# Nanobody substitutions at the interface with a TerB family protein

The target was a TerB family tellurite resistance protein from Bacteroides, or possibly one domain of it.

Target sequence: MATDYSRLMNIINSEKERSRRMMSSLRVEDKIAILQLVCQLRLSADGSMVEERDNCVVDYVLKELGYDTNSDSGAIAGNILWNQATEANPFKAFQIVSELNRDVKNEVRVILLQICKMGGNFMNRVNIAQQIFQRTNIEYYPL

Starting nanobody, numbered sequentially: EVQLVESGGGLVQAGGSLRLSCVASGIDVSKYIFAWYRQPPGNERDWVATILAFKKEYADSVKGRFTVSRDNAKNTLYLQMNSLEPEDTATYYCWDRVNKIWGQGTLVTVSS

Predicted starting complex, target first:
């Protein structure tokens, strides 16, 4: 019983590590495009940001993309990537993400939906996320 | 080229508040990583808070009492210090992590 539970947890953790390695190995251009989609979702309600919650969103995504934002080098890299993402062309970002393989797109879907759960305006953010999924050809069914 | 100039230090009673400013020149505060450090008399510099484009972090000893912020129009960083205690007495420095530039410091003295 304890041995079977430990084997299940090892399988689950192994799948999480594989997904993390996959996302970390993306080209910088792909990561900037994904972060640009996050920028759209953060700014979606009325163009305003709830600073503390929105900062947690970006930190979460940078960590999912393989950056240890608690280290000096990861924080500098994350700062550069985020600055580039906020200035990036959203339509180019749609195109880049639409061309990613299915496994990466599925992880992008998971990330964006998790962001919707991280604060208020859940239904409004889900609506915007659905528009992003349509423009990037990411398969999505309503939660 | 890059300069950081702190101000706003002074003498304040325990329980009081003070806002420190750090005016930057030669660098855009909205895009760079900055931190506040403090050096108590006779001690080493201790980290207080960090501000990045995408997050803020605080030392446990100041969390809930201090708030770091920036005003991009004035190219200025702020440290709002509330509920001050005598242990907060120190020279406070702002620091540009990317260029490794320190300000000159501003002295905060908290009397009991």
């Amino acid at each position: 019983m304890a041995t079977d539970y430990s084997r299940l947890m090892n399988i689950i953790n192994s799948e999480k590590e594989r997904s993390r390695r996959m996302m970390s190995s993306l080209r910088v251009e792909d990561k900037i495009a994904i972060l640009q989609l996050v920028c759209q979702l953060r700014l979606s309600a009325d163009g305003s940001m709830v600073e503390e919650r929105d900062n947690c969103v970006v930190d979460y995504v940078l960590k999912e993309l393989g950056y240890d934002t608690n280290s000096d080098s990861g924080a500098i890299a994350g700062n550069i990537l985020w600055n580039q993402a906020t200035e990036a062309n959203p339509f180019k970002a749609f195109q880049i993400v639409s061309e990613l393989n299915r496994d990466v797109k599925n992880e992008v879907r998971v990330i964006l939906l998790q962001i919707c759960k991280m604060g208020g305006n859940f239904m409004n953010r889900v609506n915007i996320a659905q528009q992003i999924f349509q423009r990037t050809n990411i398969e999505y069914y309503p939660l | 080229e890059v300069q950081l100039v702190e101000s706003g230090g002074g003498l304040v009673q325990a329980g009081g508040s003070l806002r420190l400013s750090c005016v930057a020149s030669g660098i855009d505060v909205s895009k760079y990583i900055f931190a506040w450090y403090r050096q108590p008399p006779g001690n080493e510099r201790d980290w207080v808070a960090t501000i990045l484009a995408f997050k803020k972090e605080y030392a446990d000893s100041v969390k809930g009492r201090f708030t770091v912020s920036r005003d991009n129009a004035k190219n200025t960083l702020y440290l709002q210090m509330n509920s001050l205690e005598p242990e907060d007495t120190a020279t406070y420095y702002c620091w540009d992590r990317v260029n490794k530039i320190w300000g000159q410091g501003t002295l905060v003295t908290v009397s009991s």

All structures were computed, and the effect of each substitution was inferred from those predictions rather than measured.

## The CDR2 loop

The first mutant, L52F/F54L, changed two CDR2 residues of the starting design, which served as the template. Binder L52 had rested against target A75, while F54 lay among target V58, D59, L62, T69, G78, N79 and W82. The mutant ranked far lower and could not be placed reliably on the target. Either the added bulk at 52 or the missing ring at 54 could have been responsible.

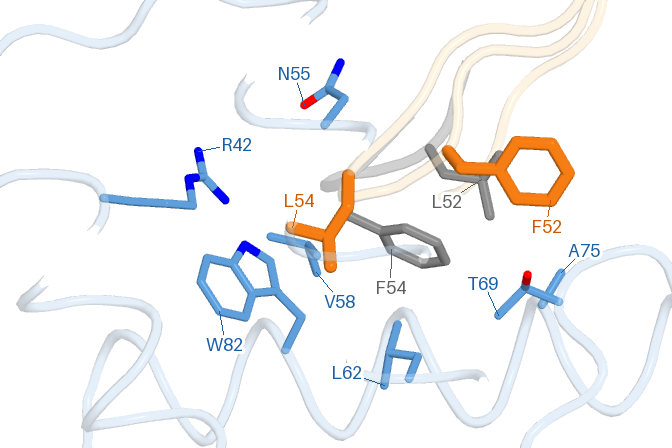
L52F/F54L overlaid on the template pose near target V58, L62, A75 and W82, with old side chains gray, new ones orange and target residues blue. Here and below, any dashes link polar atoms that lie close in one sampled model; the text follows the consensus of the predictions, so the two can differ.

F54I changed only the phenylalanine that touched target V58, L62 and W82. This mutant was expected to be a much weaker binder, and its position was uncertain. Isoleucine is hydrophobic too, but its shorter, branched side chain probably could not cover the same surface as a flat ring.

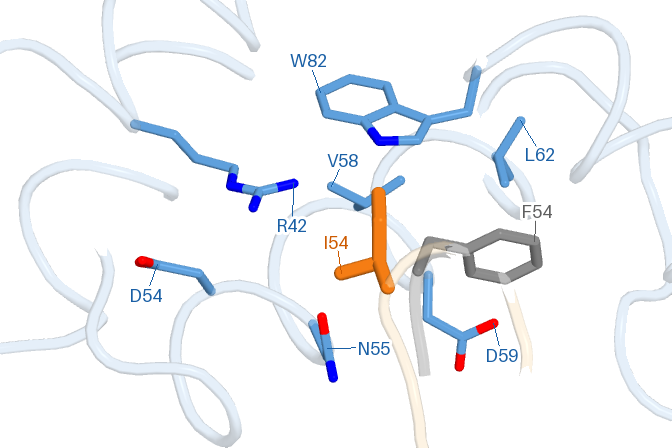
F54I overlaid on the template pose, with target V58, D59, L62 and W82.

F54S put a small polar residue at the same largely hydrophobic site. It ranked far below the template, with no dependable binding mode. Serine would presumably have left target V58, L62 and W82 uncovered.

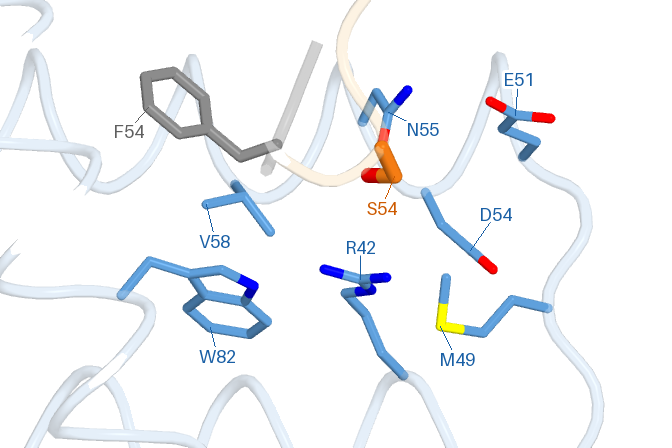
F54S overlaid on the template pose, with target R42, N55, V58 and W82.

F54Y added a hydroxyl to that ring, whose neighbors included the acidic target D59. The ranking was essentially unchanged, and the template was retained. Y54 still met target V58, L62 and W82 and formed a hydrogen bond to D59, but no longer touched T69, G78 or N79. Binder L52 also lost contact with target A75, so gains and losses may have canceled.

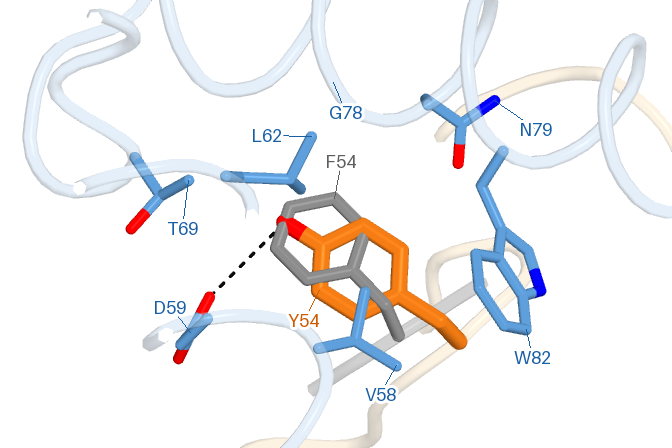
F54Y among target V58, D59, L62, N79 and W82.

In K55N, the substituted binder lysine had formed a salt bridge with target D59 and a hydrogen bond to the backbone of target T69. A much weaker binder was predicted, and no reliable pose emerged. Asparagine is neutral and shorter, so it could not keep the salt bridge and may have fallen short of T69.

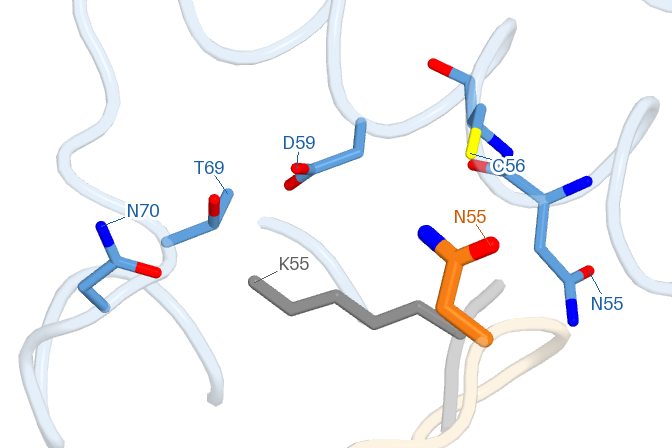
Binder K55N overlaid on the template pose, with target D59, T69 and N70.

## Loops facing the target helix around I76

I33L/L52M combined substitutions in CDR1 and CDR2. Binder I33 had sat against target A75, I76 and N79, and binder L52 against A75. The pair ranked lower than the template and gave no trustworthy contacts. Both substitutions preserved hydrophobicity, which suggested a problem of shape, although their effects could not be separated here.

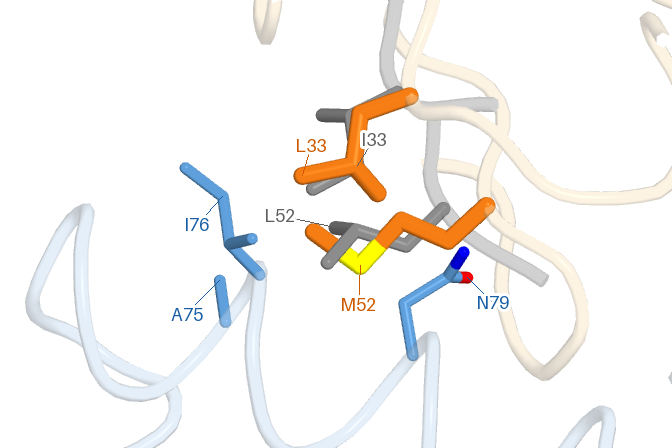
I33L/L52M beside target A75, I76 and N79.

A53S/V98N introduced polar side chains into CDR2 and CDR3. Binder A53 had hydrogen-bonded to target N79 through its backbone, whereas V98 had no consistent target contact. The mutant ranked higher and became the template. S53 kept the backbone bond and added side-chain hydrogen bonds to target N79 and N83, while N98 grazed target I76. Elsewhere, binder K100 gained a salt bridge with target D72, L52 left target A75, and F54 lost contact with target D59 and G78. A small hydroxyl plausibly suited the two asparagine amides, but neither substitution was tested alone, so the gain belonged to the pair.

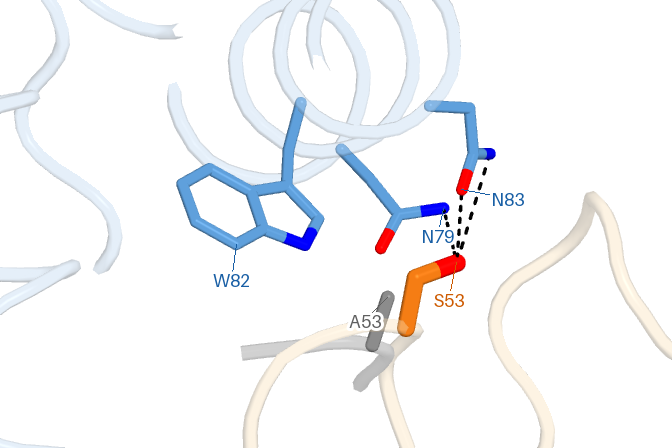
A53S, from the A53S/V98N mutant, beside target N79, W82 and N83.

I33L was then made alone in the new template, where the isoleucine still touched target A75, I76 and N79. It was expected to be a far weaker binder, and its placement was unresolved. Leucine has the same size as isoleucine but branches one carbon farther from the backbone. The fit against this helix therefore seemed to depend on shape, consistent with the earlier I33L/L52M result.

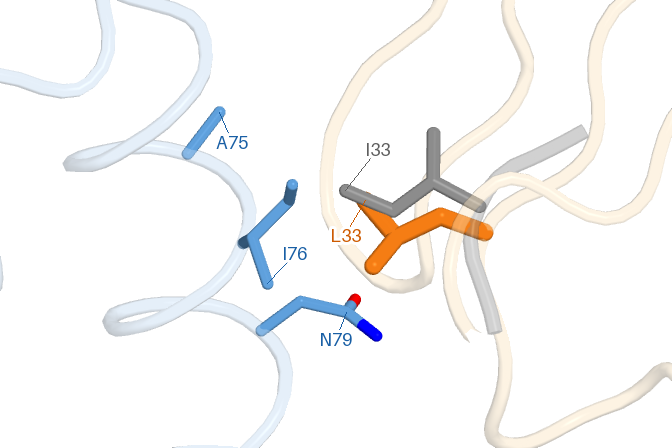
I33L facing target A75, I76 and N79.

R97N replaced the CDR3 arginine that formed a salt bridge with target D72. The mutant fell far down the ranking and had no well-defined pose. As with K55N, a short neutral amide was apparently a poor substitute for a long cationic side chain facing an aspartate.

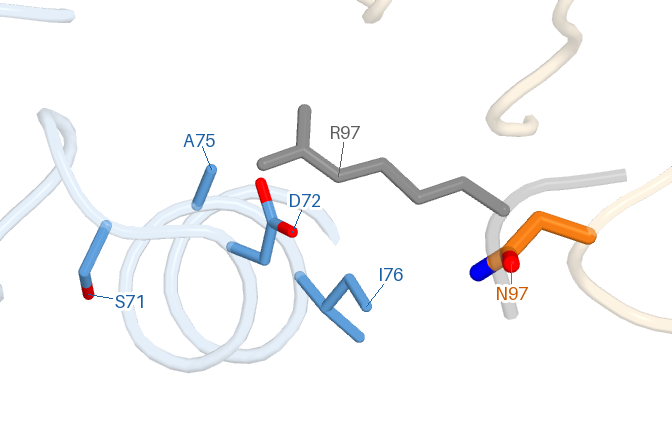
R97N near target S71, D72, A75 and I76.

K100F exchanged the other CDR3 partner of target D72, a lysine, for an aromatic residue. Much weaker binding was predicted, again without a credible pose. A phenyl ring cannot balance the charge of a carboxylate, and the result suggested that binder R97 did not make the lysine dispensable.

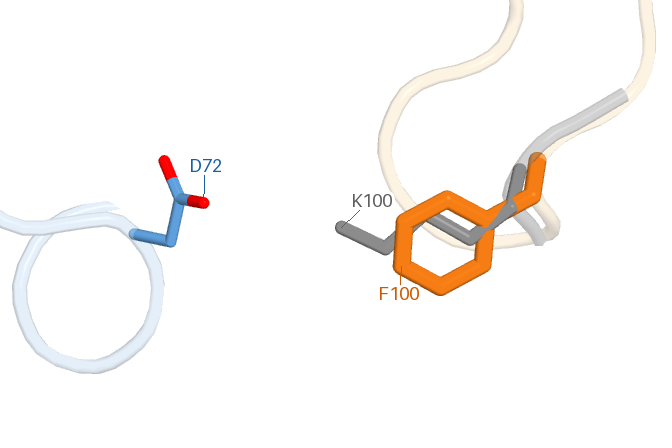
K100F near target D72.

## CDR1 and CDR2 around target N79 and W82

F54Y was made again, now in the template carrying A53S/V98N, where binder F54 touched target V58, L62, N79 and W82. This time it ranked higher and was carried forward. Y54 contacted target V58, D59, L62 and W82, hydrogen-bonded to D59, and made a backbone hydrogen bond with target R42. The R42 bond had been absent from the earlier tyrosine mutant. The intervening substitutions may have seated the loop differently, allowing a previously neutral change to help.

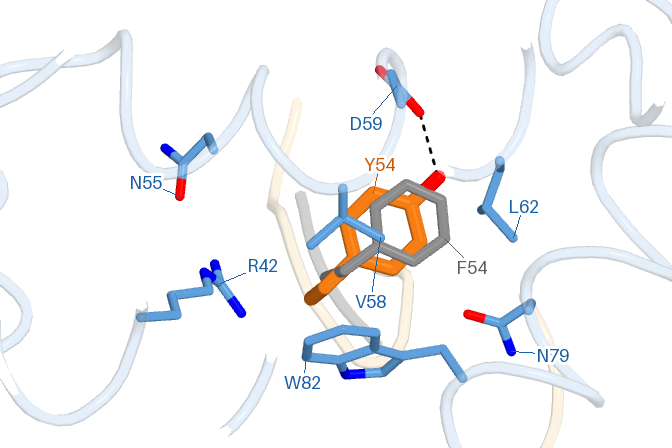
F54Y with target R42, V58, D59, L62 and W82.

Y32H altered a CDR1 residue that had only marginal contact with target N79. The mutant was expected to be a stronger binder and was adopted as the template. H32 made the same faint contact, so the interface contacts did not explain the gain.

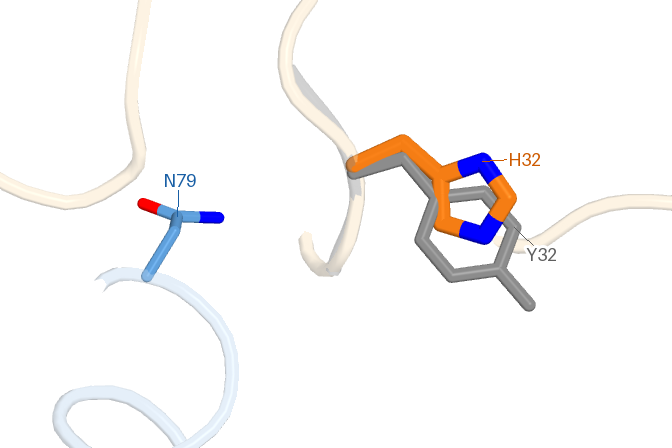
Y32H next to target N79.

S53V/Y54E changed adjacent CDR2 residues. Binder S53 had hydrogen-bonded to target N79 and N83, while Y54 covered target V58, L62 and W82 and bonded to R42 and D59. The mutant ranked far lower, and its orientation on the target was uncertain. Valine lacked the serine hydroxyl, and glutamate replaced the ring with a negative charge near target D59. Either could have accounted for the decline.

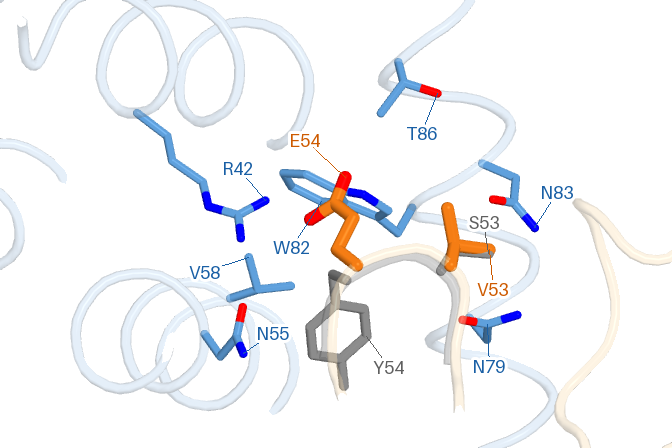
S53V/Y54E overlaid on the template pose, with target R42, V58, N79, W82 and N83.

Y54K placed a positive charge where the tyrosine had met target D59 and its hydrophobic neighbors. The prediction was for a much weaker binder, with no settled pose. Although lysine could in principle pair with D59, it probably could not replace the ring against V58, L62 and W82. Every non-aromatic residue tried at this position had come in a mutant that ranked far lower.

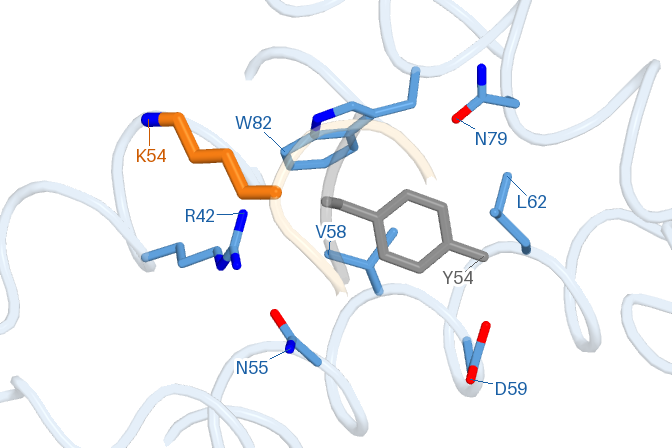
Y54K overlaid on the template pose, with target R42, V58, D59, L62 and W82.

S30K/K31D moved a lysine one position along CDR1 and left an aspartate in its place. Binder S30 had brushed target N83. Binder K31 had lain against N83, made backbone hydrogen bonds to target N79 and N83, and formed a salt bridge with target E87. The mutant ranked level with the template and was not adopted. K30 took over the E87 salt bridge and the backbone bond to N83, while D31 kept the backbone bond to N79. The relocated lysine apparently compensated for the one removed.

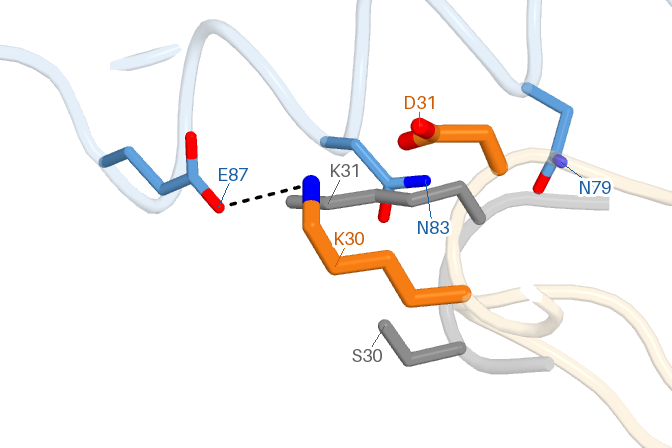
S30K/K31D beside target N79, N83 and E87.

## The overall interface

The best design carried Y32H/A53S/F54Y/V98N. It ranked far higher than the starting nanobody, although its interface was predicted with only moderate confidence.

Final sequence: EVQLVESGGGLVQAGGSLRLSCVASGIDVSKHIFAWYRQPPGNERDWVATILSYKKEYADSVKGRFTVSRDNAKNTLYLQMNSLEPEDTATYYCWDRNNKIWGQGTLVTVSS

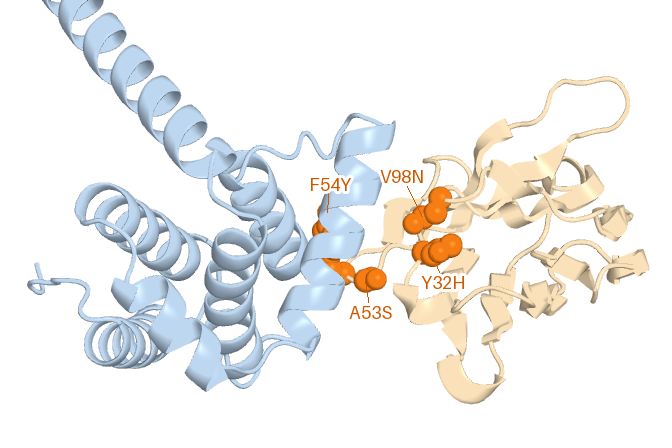
The final complex, with the target pale blue, the binder pale orange and the side chains that differ from the start as orange spheres.

The predictions favored an aromatic ring at binder position 54 against target V58, L62 and W82, with tyrosine preferred once A53S/V98N was present. They also favored isoleucine at binder 33 against target A75, I76 and N79. Binder S53, bonded to target N79 and N83, and N98, against target I76, were supported only as a pair. Histidine was preferred to tyrosine at binder 32 for reasons that remained unclear.

Around these contacts, the predictions favored long cationic side chains facing the target's acidic residues: binder K55 for D59, R97 and K100 for D72, and a lysine at either 30 or 31 for E87. They argued against aliphatic, small polar or charged residues at 54, leucine at 33, and neutral replacements for the binder residues paired with target D59 and D72 by salt bridges.